# An antibody Fv against a bacterial stress-response A/B barrel protein

The surface this Fv covers on its target, a bacterial stress-response A/B barrel domain-containing protein, consists mainly of two helical stretches and a loop. Aliphatic side chains lie among lysines and acidic residues, so a binder has to cope with both grease and charge.

Target sequence: MTHNVFFWLKDNQNIKLFESEAIKLTLIDSVDRGTLGKTALTPEREVTDKSFTYHLSLSFSNIDAHNAYQDDSIHKDFVSKCKDMWERVIVYDTEDII

Starting Fv: VH: QVQLVQSGAEVKKPGASVKVSCKAFGYTFTNYLMHWVRQAPGQGLEWVGWILLNKGRTRYAQKFQGRVTMTRDTSISTAYMELSRLRSDDTAVYYCARQSLLEDNGDRSWGQGTMVTVSS VL: DIQMTQSPSSVSASVGDRVTIACQASQYTPGPFNWYQQRPGKAPQLLIYAESNLASGVPSRFSGSGSGTDFTLTINSLQPEDFATYYCQQAGIPYTTFGGGTKLEIK

Computed backbone of the complex, before any changes:
Amino acid sequence: MTHNVFFWLKDNQNIKLFESEAIKLTLIDSVDRGTLGKTALTPEREVTDKSFTYHLSLSFSNIDAHNAYQDDSIHKDFVSKCKDMWERVIVYDTEDII
Amino acid sequence: QVQLVQSGAEVKKPGASVKVSCKAFGYTFTNYLMHWVRQAPGQGLEWVGWILLNKGRTRYAQKFQGRVTMTRDTSISTAYMELSRLRSDDTAVYYCARQSLLEDNGDRSWGQGTMVTVSS
Amino acid sequence: DIQMTQSPSSVSASVGDRVTIACQASQYTPGPFNWYQQRPGKAPQLLIYAESNLASGVPSRFSGSGSGTDFTLTINSLQPEDFATYYCQQAGIPYTTFGGGTKLEIK
């Protein structure tokens, strides 16, 4: 299972602070693998959306691990510190079929 | 106040190994990175690696990959760094330093340092 | 690998002077950028975390700034206790890098 979060940050935010807090999410016990990324310099295409600021990608072995992540104190601390920094967040949770 | 207490000074010959310990007092051992940083006499700080104290996951500086092993024993709140195939240029003070993943990011505790001398 | 270029390597200054120390990363790296003070024979102490935040107990004469790959530490009105060595740090995950240090000496 993969948890994909796209953040749109407000203007004039301390992006180093956001990055440092978001990276800690990848260290939560129930997370198998995690990355924090930004818009890549790929060619513009009709289907390309480069408007987001950050992409957080976390993999979990199952839905119980995902739920444990949501309840983790590191996750709650991240939300508490950073929720006012973004204007928009979109989540796409996926289950692998291959 | 968290206190990190390191093992005593070591004198080693080239080719030997050394294992430095770092015992933590006054905190839980989870939700922290333990960094190891060394400083050769008259030189700057050099990052060796970190260990994630809850899972034991590690990352090492490329220079030390293959020669360093970081472990921990959560039952006694102690982290370890072992450096093998010692050379004279490994002579340094080795520090442990913790980084909280939950609390104020400005909170950094350092051990007192362990002098490791490698000489013929 | 990330290289941290810290300048100057040493500076001679008087009490009351203003000193600026620069640090440049070879490329942008996510994670906080920190500054440490180290007195002779002592472990380093955190001075500034996440570019500009003062660590607990650090006097307001210290300030940090910077973005991207270029960062500065400024000490306004030097005091006798400020003569030490200063290190910058890119505290990334998975990797961390220190600058080469700046020794601040009394003139």

Binder residues carry H: or L: for the heavy or light chain and are numbered sequentially along each; target residues have no prefix. Initially the light chain lies along the helix running from K16 past I23, while the heavy chain covers that helix's end, the loop around D29, and the helix bearing S73 and I74.

All structures and outcomes here are computed predictions, and real binding may differ. Each variant is made from, and compared with, the working design, meaning the best so far.

## 1. H:K55->S

H:K55, in CDR-H2, rests against D29 and hydrogen-bonds to the backbone of D29 and V31. With serine there, predicted binding is stronger, and the swap is kept. Serine only grazes D29, but H:R57 now bonds to the D29 backbone and H:N31 to S73. The shorter side chain may leave room for the arginine to engage the loop.

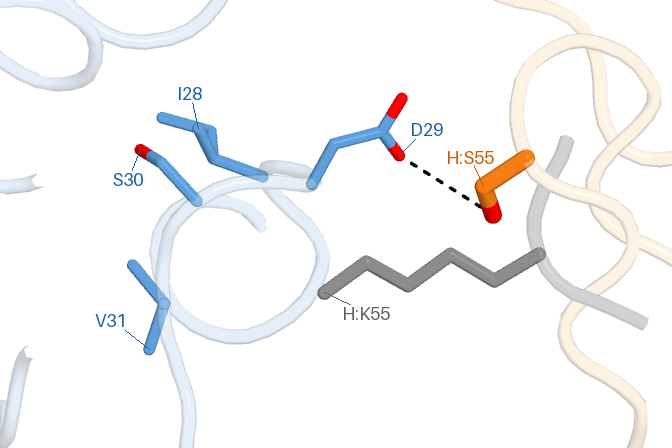
H:K55->S beside I28, D29, S30 and V31, with the old side chain gray, the new one orange and target residues blue. Dashes in these pictures mark polar contacts in a single prediction; the text follows the consensus of the predictions, so the two can differ.

## 2. L:E51->D

This swap shortens a CDR-L2 glutamate that lies against K16 and forms a salt bridge with it. Predicted binding is about the same, so glutamate stays. Aspartate preserves both interactions, suggesting that the charge matters more than the reach. Elsewhere, the newly gained H:N31 and H:R57 bonds disappear, H:L102 leaves D77, and H:D104 approaches the like-charged E21.

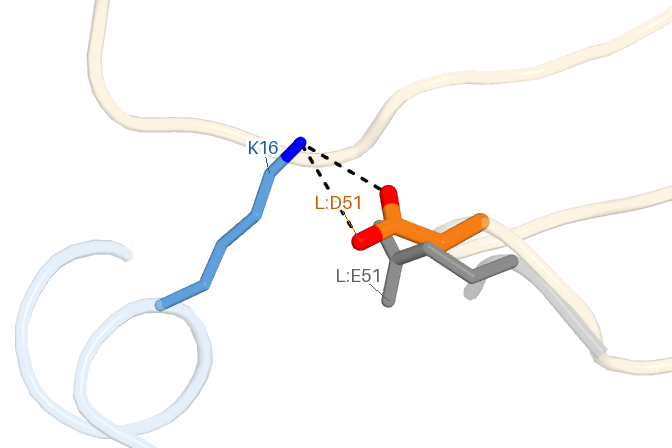
L:E51->D next to target K16.

## 3. H:L52->N

H:L52 in CDR-H2 makes a hydrophobic contact with L27, and asparagine is similar in size but polar. The variant is a far poorer predicted binder and is dropped. It cannot be placed reliably on the target, leaving no new contacts to read. A reasonable inference is that L27 needs a nonpolar partner.

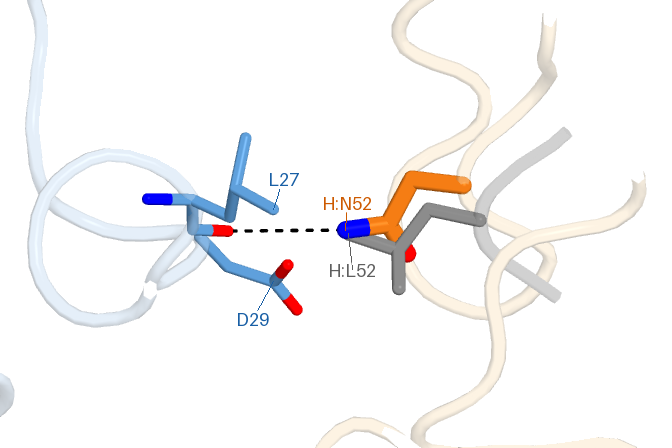
H:L52->N with target L27 and D29.

## 4. L:G31->A

In CDR-L1, L:G31 hydrogen-bonds to K16 through its backbone. Adding a methyl group gives a better predicted binder, which becomes the working design. The backbone bond persists, and L:Y28 stops packing against E19, so the contacts do not explain the gain. Alanine may simply steady a loop that glycine leaves flexible.

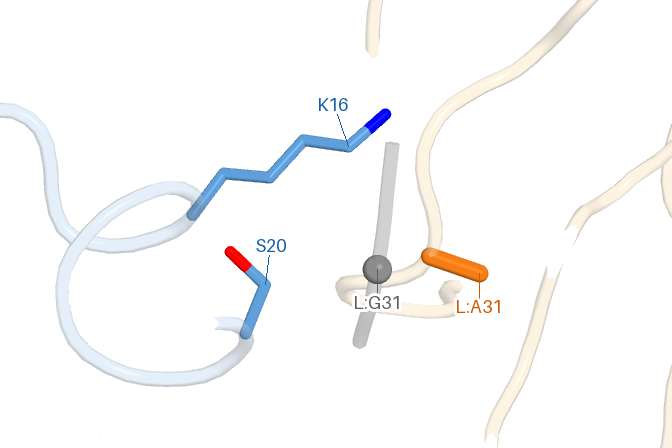
L:G31->A near target K16 and S20.

## 5. L:A31->W

The new alanine, whose contact is that backbone bond to K16, becomes tryptophan. Predicted binding is much weaker, and alanine stays. The indole lies against S20 and I23 with the backbone bond intact, but L:I93 loses I23. The bulky ring probably makes its contacts at the expense of the surrounding fit.

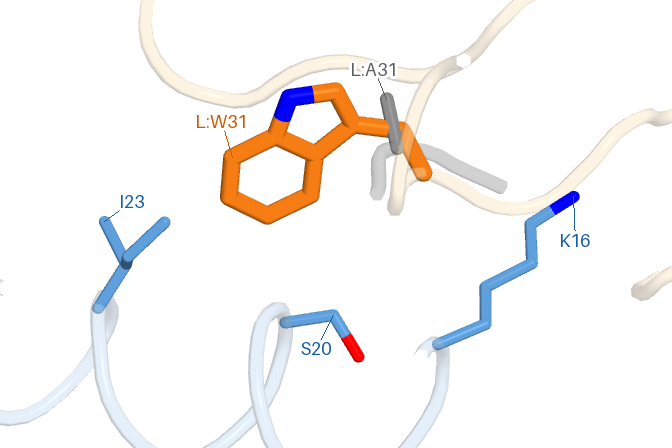
L:A31->W with target K16, S20 and I23.

## 6. H:R57->E

Here the charge is reversed on a CDR-H2 arginine that currently bonds to the backbone of T26 and V31. The result is far inferior by the score and is discarded. Glutamate merely brushes L27. H:L101 gains I74 but loses its bond to K24, while H:N31 and H:S55 let go of S73 and D29, respectively. A carboxylate cannot donate hydrogen bonds to backbone carbonyls, and nearby D29 may repel it.

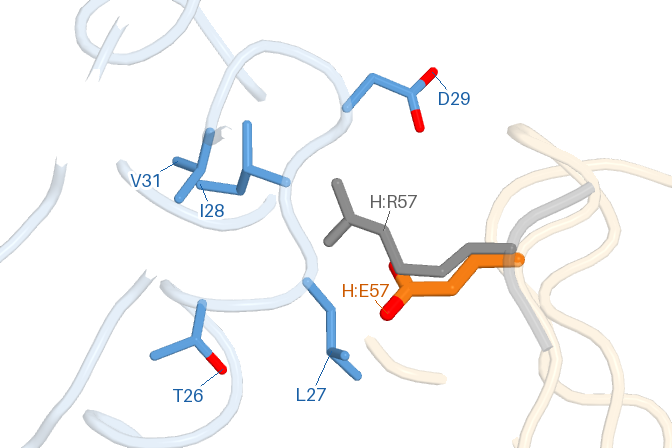
H:R57->E alongside target T26, L27, I28, D29 and V31.

## 7. H:N54->D

H:N54 in CDR-H2 makes only glancing contact with D29; aspartate keeps its shape and adds a charge. Predicted binding is far weaker, so the swap is not kept. No dependable binding geometry emerges. Repulsion between the new carboxylate and D29 is the likely cause.

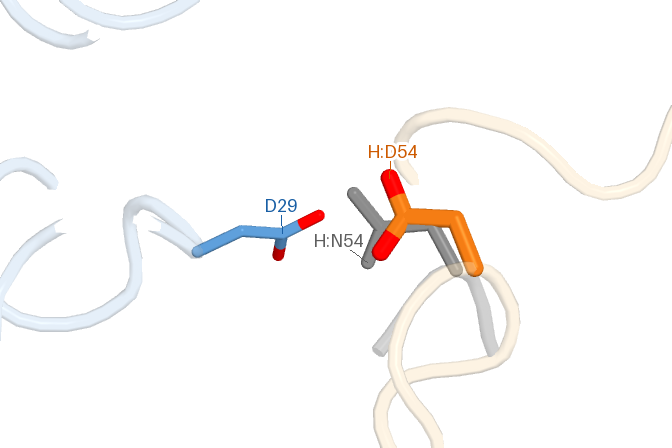
H:N54->D near D29, with the variant laid onto the earlier design's pose.

## 8. H:N54->S and L:P32->F

Serine replaces the asparagine that grazes D29, and phenylalanine replaces a CDR-L1 proline that just reaches K16. Together they make a better predicted binder, and both go forward. H:S54 hydrogen-bonds to D29, L:F32 lies across K16, L17 and S20, and H:L101 picks up I74. A hydroxyl suits a carboxylate, and a ring can cover more of the helix than proline, but neither swap is tested alone, so the credit cannot be divided.

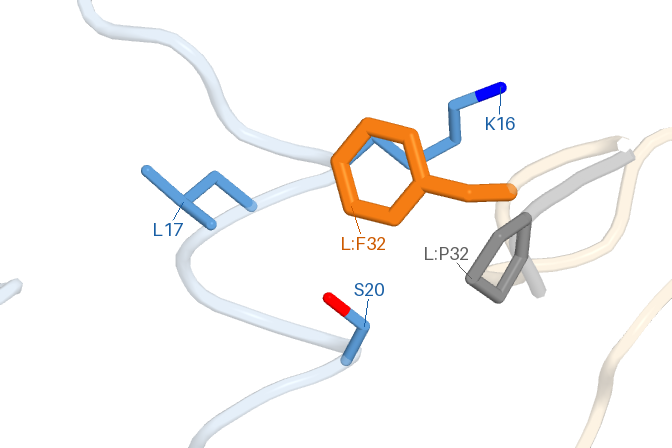
L:P32->F with target K16, L17 and S20.

## 9. H:N31->D

In CDR-H1, H:N31 is at this point in faint contact with S73. Its acidic counterpart is inferior by the score, and asparagine is retained. Aspartate finds no lasting partner on the target. It may be that the amide's hydrogen-bond donor is useful here, or that a negative charge is unwelcome near the helix carrying D77.

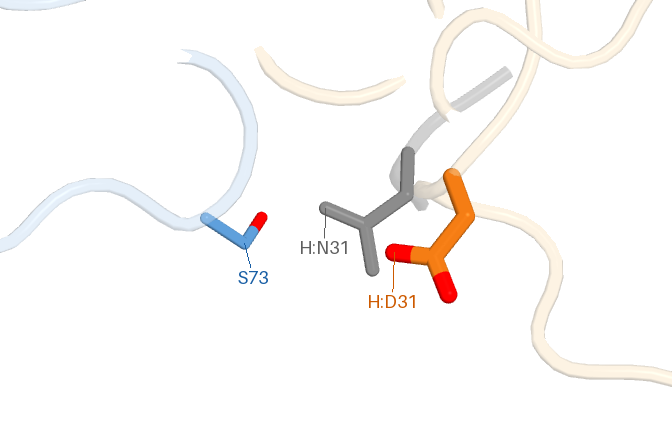
H:N31->D near target S73.

## 10. H:S100->P

H:S100 sits in CDR-H3 without any persistent target contact. Predicted binding is weaker with proline, so serine remains. Proline also stays clear of the target, yet contacts shift elsewhere: H:L52 loses L27 and H:S54 its bond to D29, while H:R57 gains L27 and the I28 backbone, and the H:L102 backbone bonds to K24. Proline's restricted backbone may reshape the loop and reseat the heavy chain.

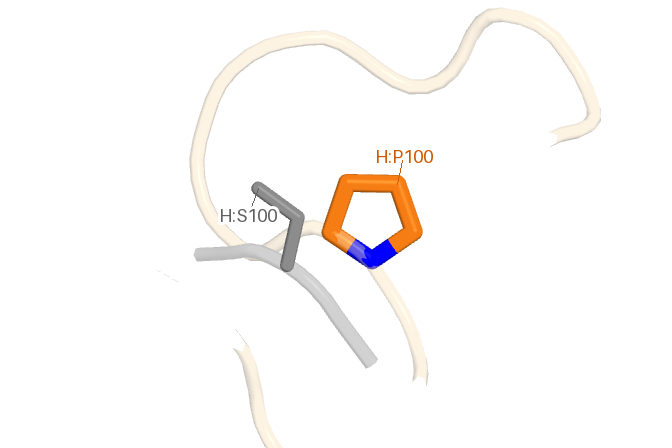
H:S100->P, with no target residue close enough to draw.

## 11. H:L102->V

This CDR-H3 leucine sits against S73, I74 and D77. Valine comes out about level by the score, and the working design keeps leucine. The shorter side chain gives up S73 but holds I74 and D77, and H:R57 adds a bond to the L27 backbone. Either aliphatic residue seems able to cover I74.

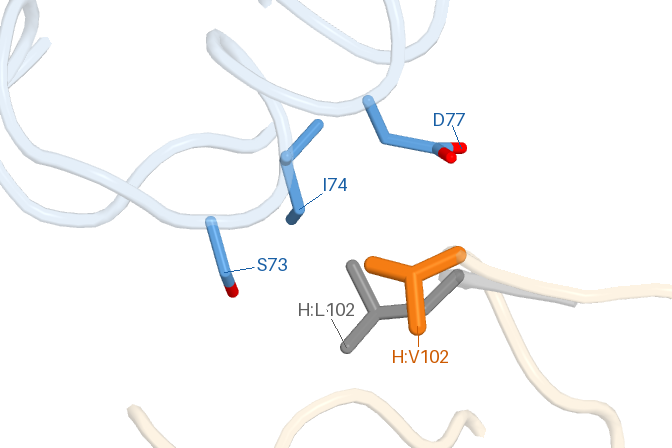
H:L102->V with target S73, I74 and D77.

## 12. L:Y28->A

L:Y28 in CDR-L1 hydrogen-bonds to E19. Trimming it to alanine yields a much poorer predicted binder, which is set aside. The Fv's position on the target becomes uncertain. Tyrosine plausibly anchors this end of the interface, though the swap cannot separate the role of the hydroxyl from that of the ring.

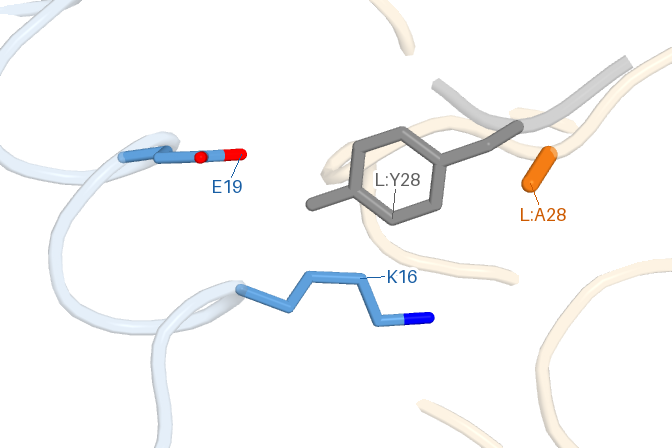
L:Y28->A near K16 and E19, with the variant superposed on the earlier design's pose.

## 13. H:D104->Q and L:A31->R

H:D104 in CDR-H3 forms a salt bridge with K24 while lying close to the acidic E21, and L:A31 has its backbone bond to K16. With both replaced, predicted binding is far weaker, and neither swap is kept. The Fv docks differently, with glutamine skimming I23 and arginine holding no stable contact. Either the lost salt bridge or a long cation beside K16 could be responsible, or both.

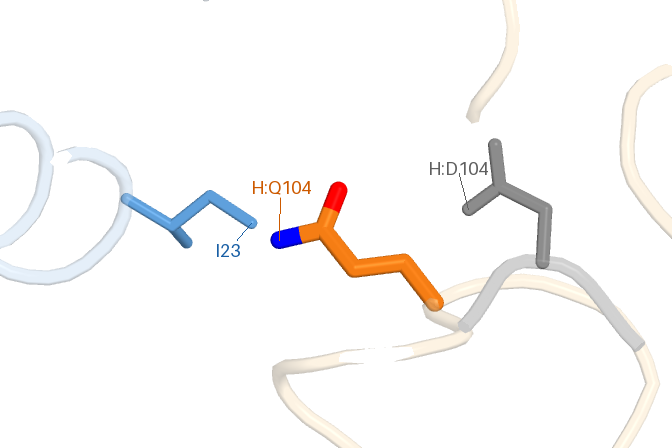
H:D104->Q near I23, with the earlier binder laid onto the variant's pose.

## 14. L:E51->W

Tryptophan takes the place of the CDR-L2 glutamate that pairs with K16. By the score this variant is far inferior, and glutamate stays. There is no trustworthy pose to inspect. Since aspartate is tolerated, losing the negative charge is a likely reason, although the indole's bulk may also interfere.

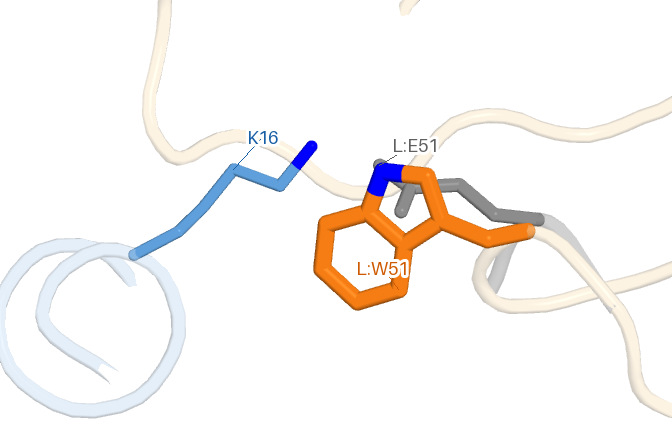
L:E51->W beside K16, with the variant overlaid on the earlier design's pose.

## 15. L:P94->L

L:P94, in CDR-L3, has no consistent contact with the target. The leucine variant is superior by the score and becomes the working design. Leucine reaches I23, and neighbouring L:I93 trades L27 for K24. Covering more of I23's hydrophobic surface probably helps, as may freeing the backbone from proline.

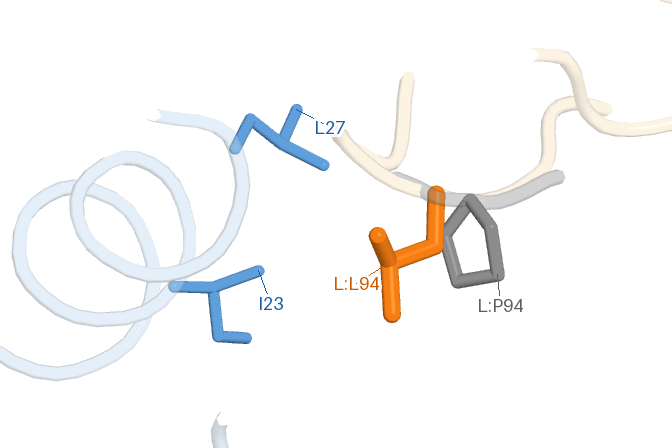
L:P94->L with target I23 and L27.

## 16. L:A31->L

L:A31, still bonded to K16 through its backbone, receives a larger aliphatic side chain. This is a poorer predicted binder, so alanine is retained. The backbone bond survives and H:L101 gains packing against K24, but L:Y28 loses its bond to E19 and L:P30 leaves I23. As with tryptophan, extra volume here appears to dislodge neighbours.

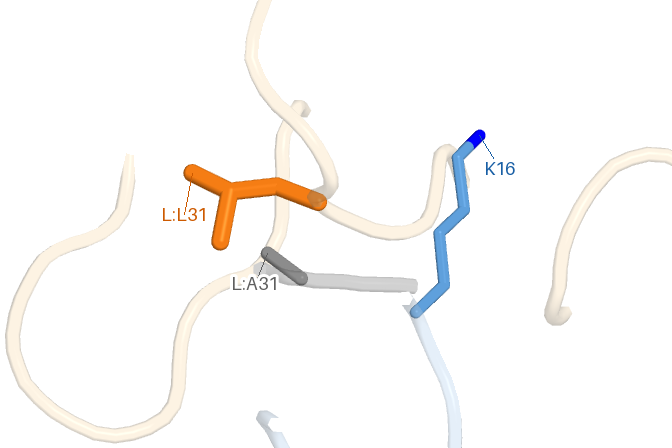
L:A31->L next to target K16.

## 17. H:L52->D

Aspartate replaces the CDR-H2 leucine that leans on L27. Predicted binding is weaker, and leucine stays. The L27 contact gives way to a carboxylate close to D29, although H:R57 gains a bond to the D29 backbone. Both polar swaps here point to a need for hydrophobic packing; the contacts do not explain why asparagine, in an earlier background, costs more.

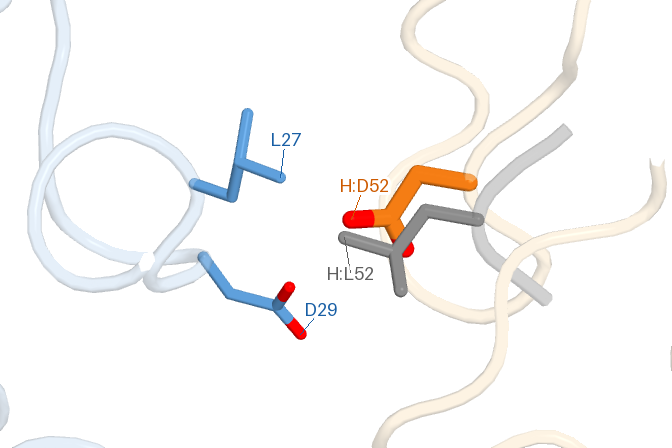
H:L52->D with target L27 and D29.

## The final design and what this target wants

The best design overall is variant 15, a far better predicted binder than the start, with a confidently modelled interface. It carries H:N54->S, H:K55->S, L:G31->A, L:P32->F and L:P94->L.

Final Fv: VH: QVQLVQSGAEVKKPGASVKVSCKAFGYTFTNYLMHWVRQAPGQGLEWVGWILLSSGRTRYAQKFQGRVTMTRDTSISTAYMELSRLRSDDTAVYYCARQSLLEDNGDRSWGQGTMVTVSS VL: DIQMTQSPSSVSASVGDRVTIACQASQYTPAFFNWYQQRPGKAPQLLIYAESNLASGVPSRFSGSGSGTDFTLTINSLQPEDFATYYCQQAGILYTTFGGGTKLEIK

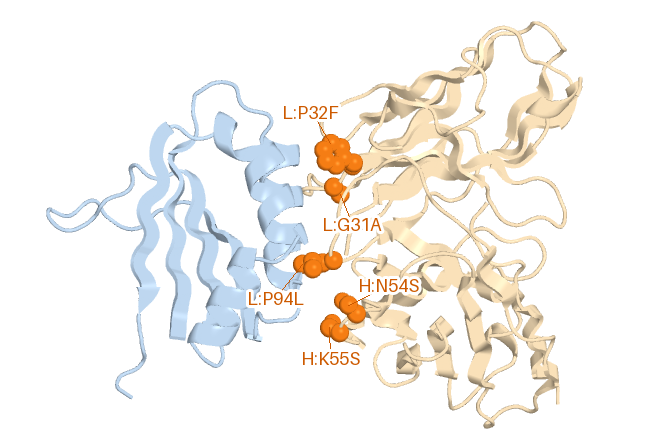
The whole final complex, with the target pale blue, the binder pale orange and side chains that differ from the start as orange spheres.

The predictions favor nonpolar cover for the target's aliphatic patches. L:P30, L:I93 and L:L94 gather around I23, while H:W50 and H:L52 meet L27. H:L101 and H:L102 cover I74, with valine about as good at H:102. L:F32 lies over K16 and L17, though its benefit is seen only together with H:S54.

Around those patches, they favor matched polar partners: an acid at L:51 for K16, tyrosine at L:28 for E19, and asparagine over aspartate at H:31 for S73. The D29 loop is best served by small, neutral serines at H:54 and H:55, with arginine at H:57 donating hydrogen bonds to its backbone.

The predictions argue against acids at H:52, H:54 or H:57, all near D29, and against even a neutral amide at H:52. They also disfavor proline at H:100, tryptophan at L:51 and bulk at L:31, where alanine does best and a larger side chain can add contacts of its own while predicted binding weakens.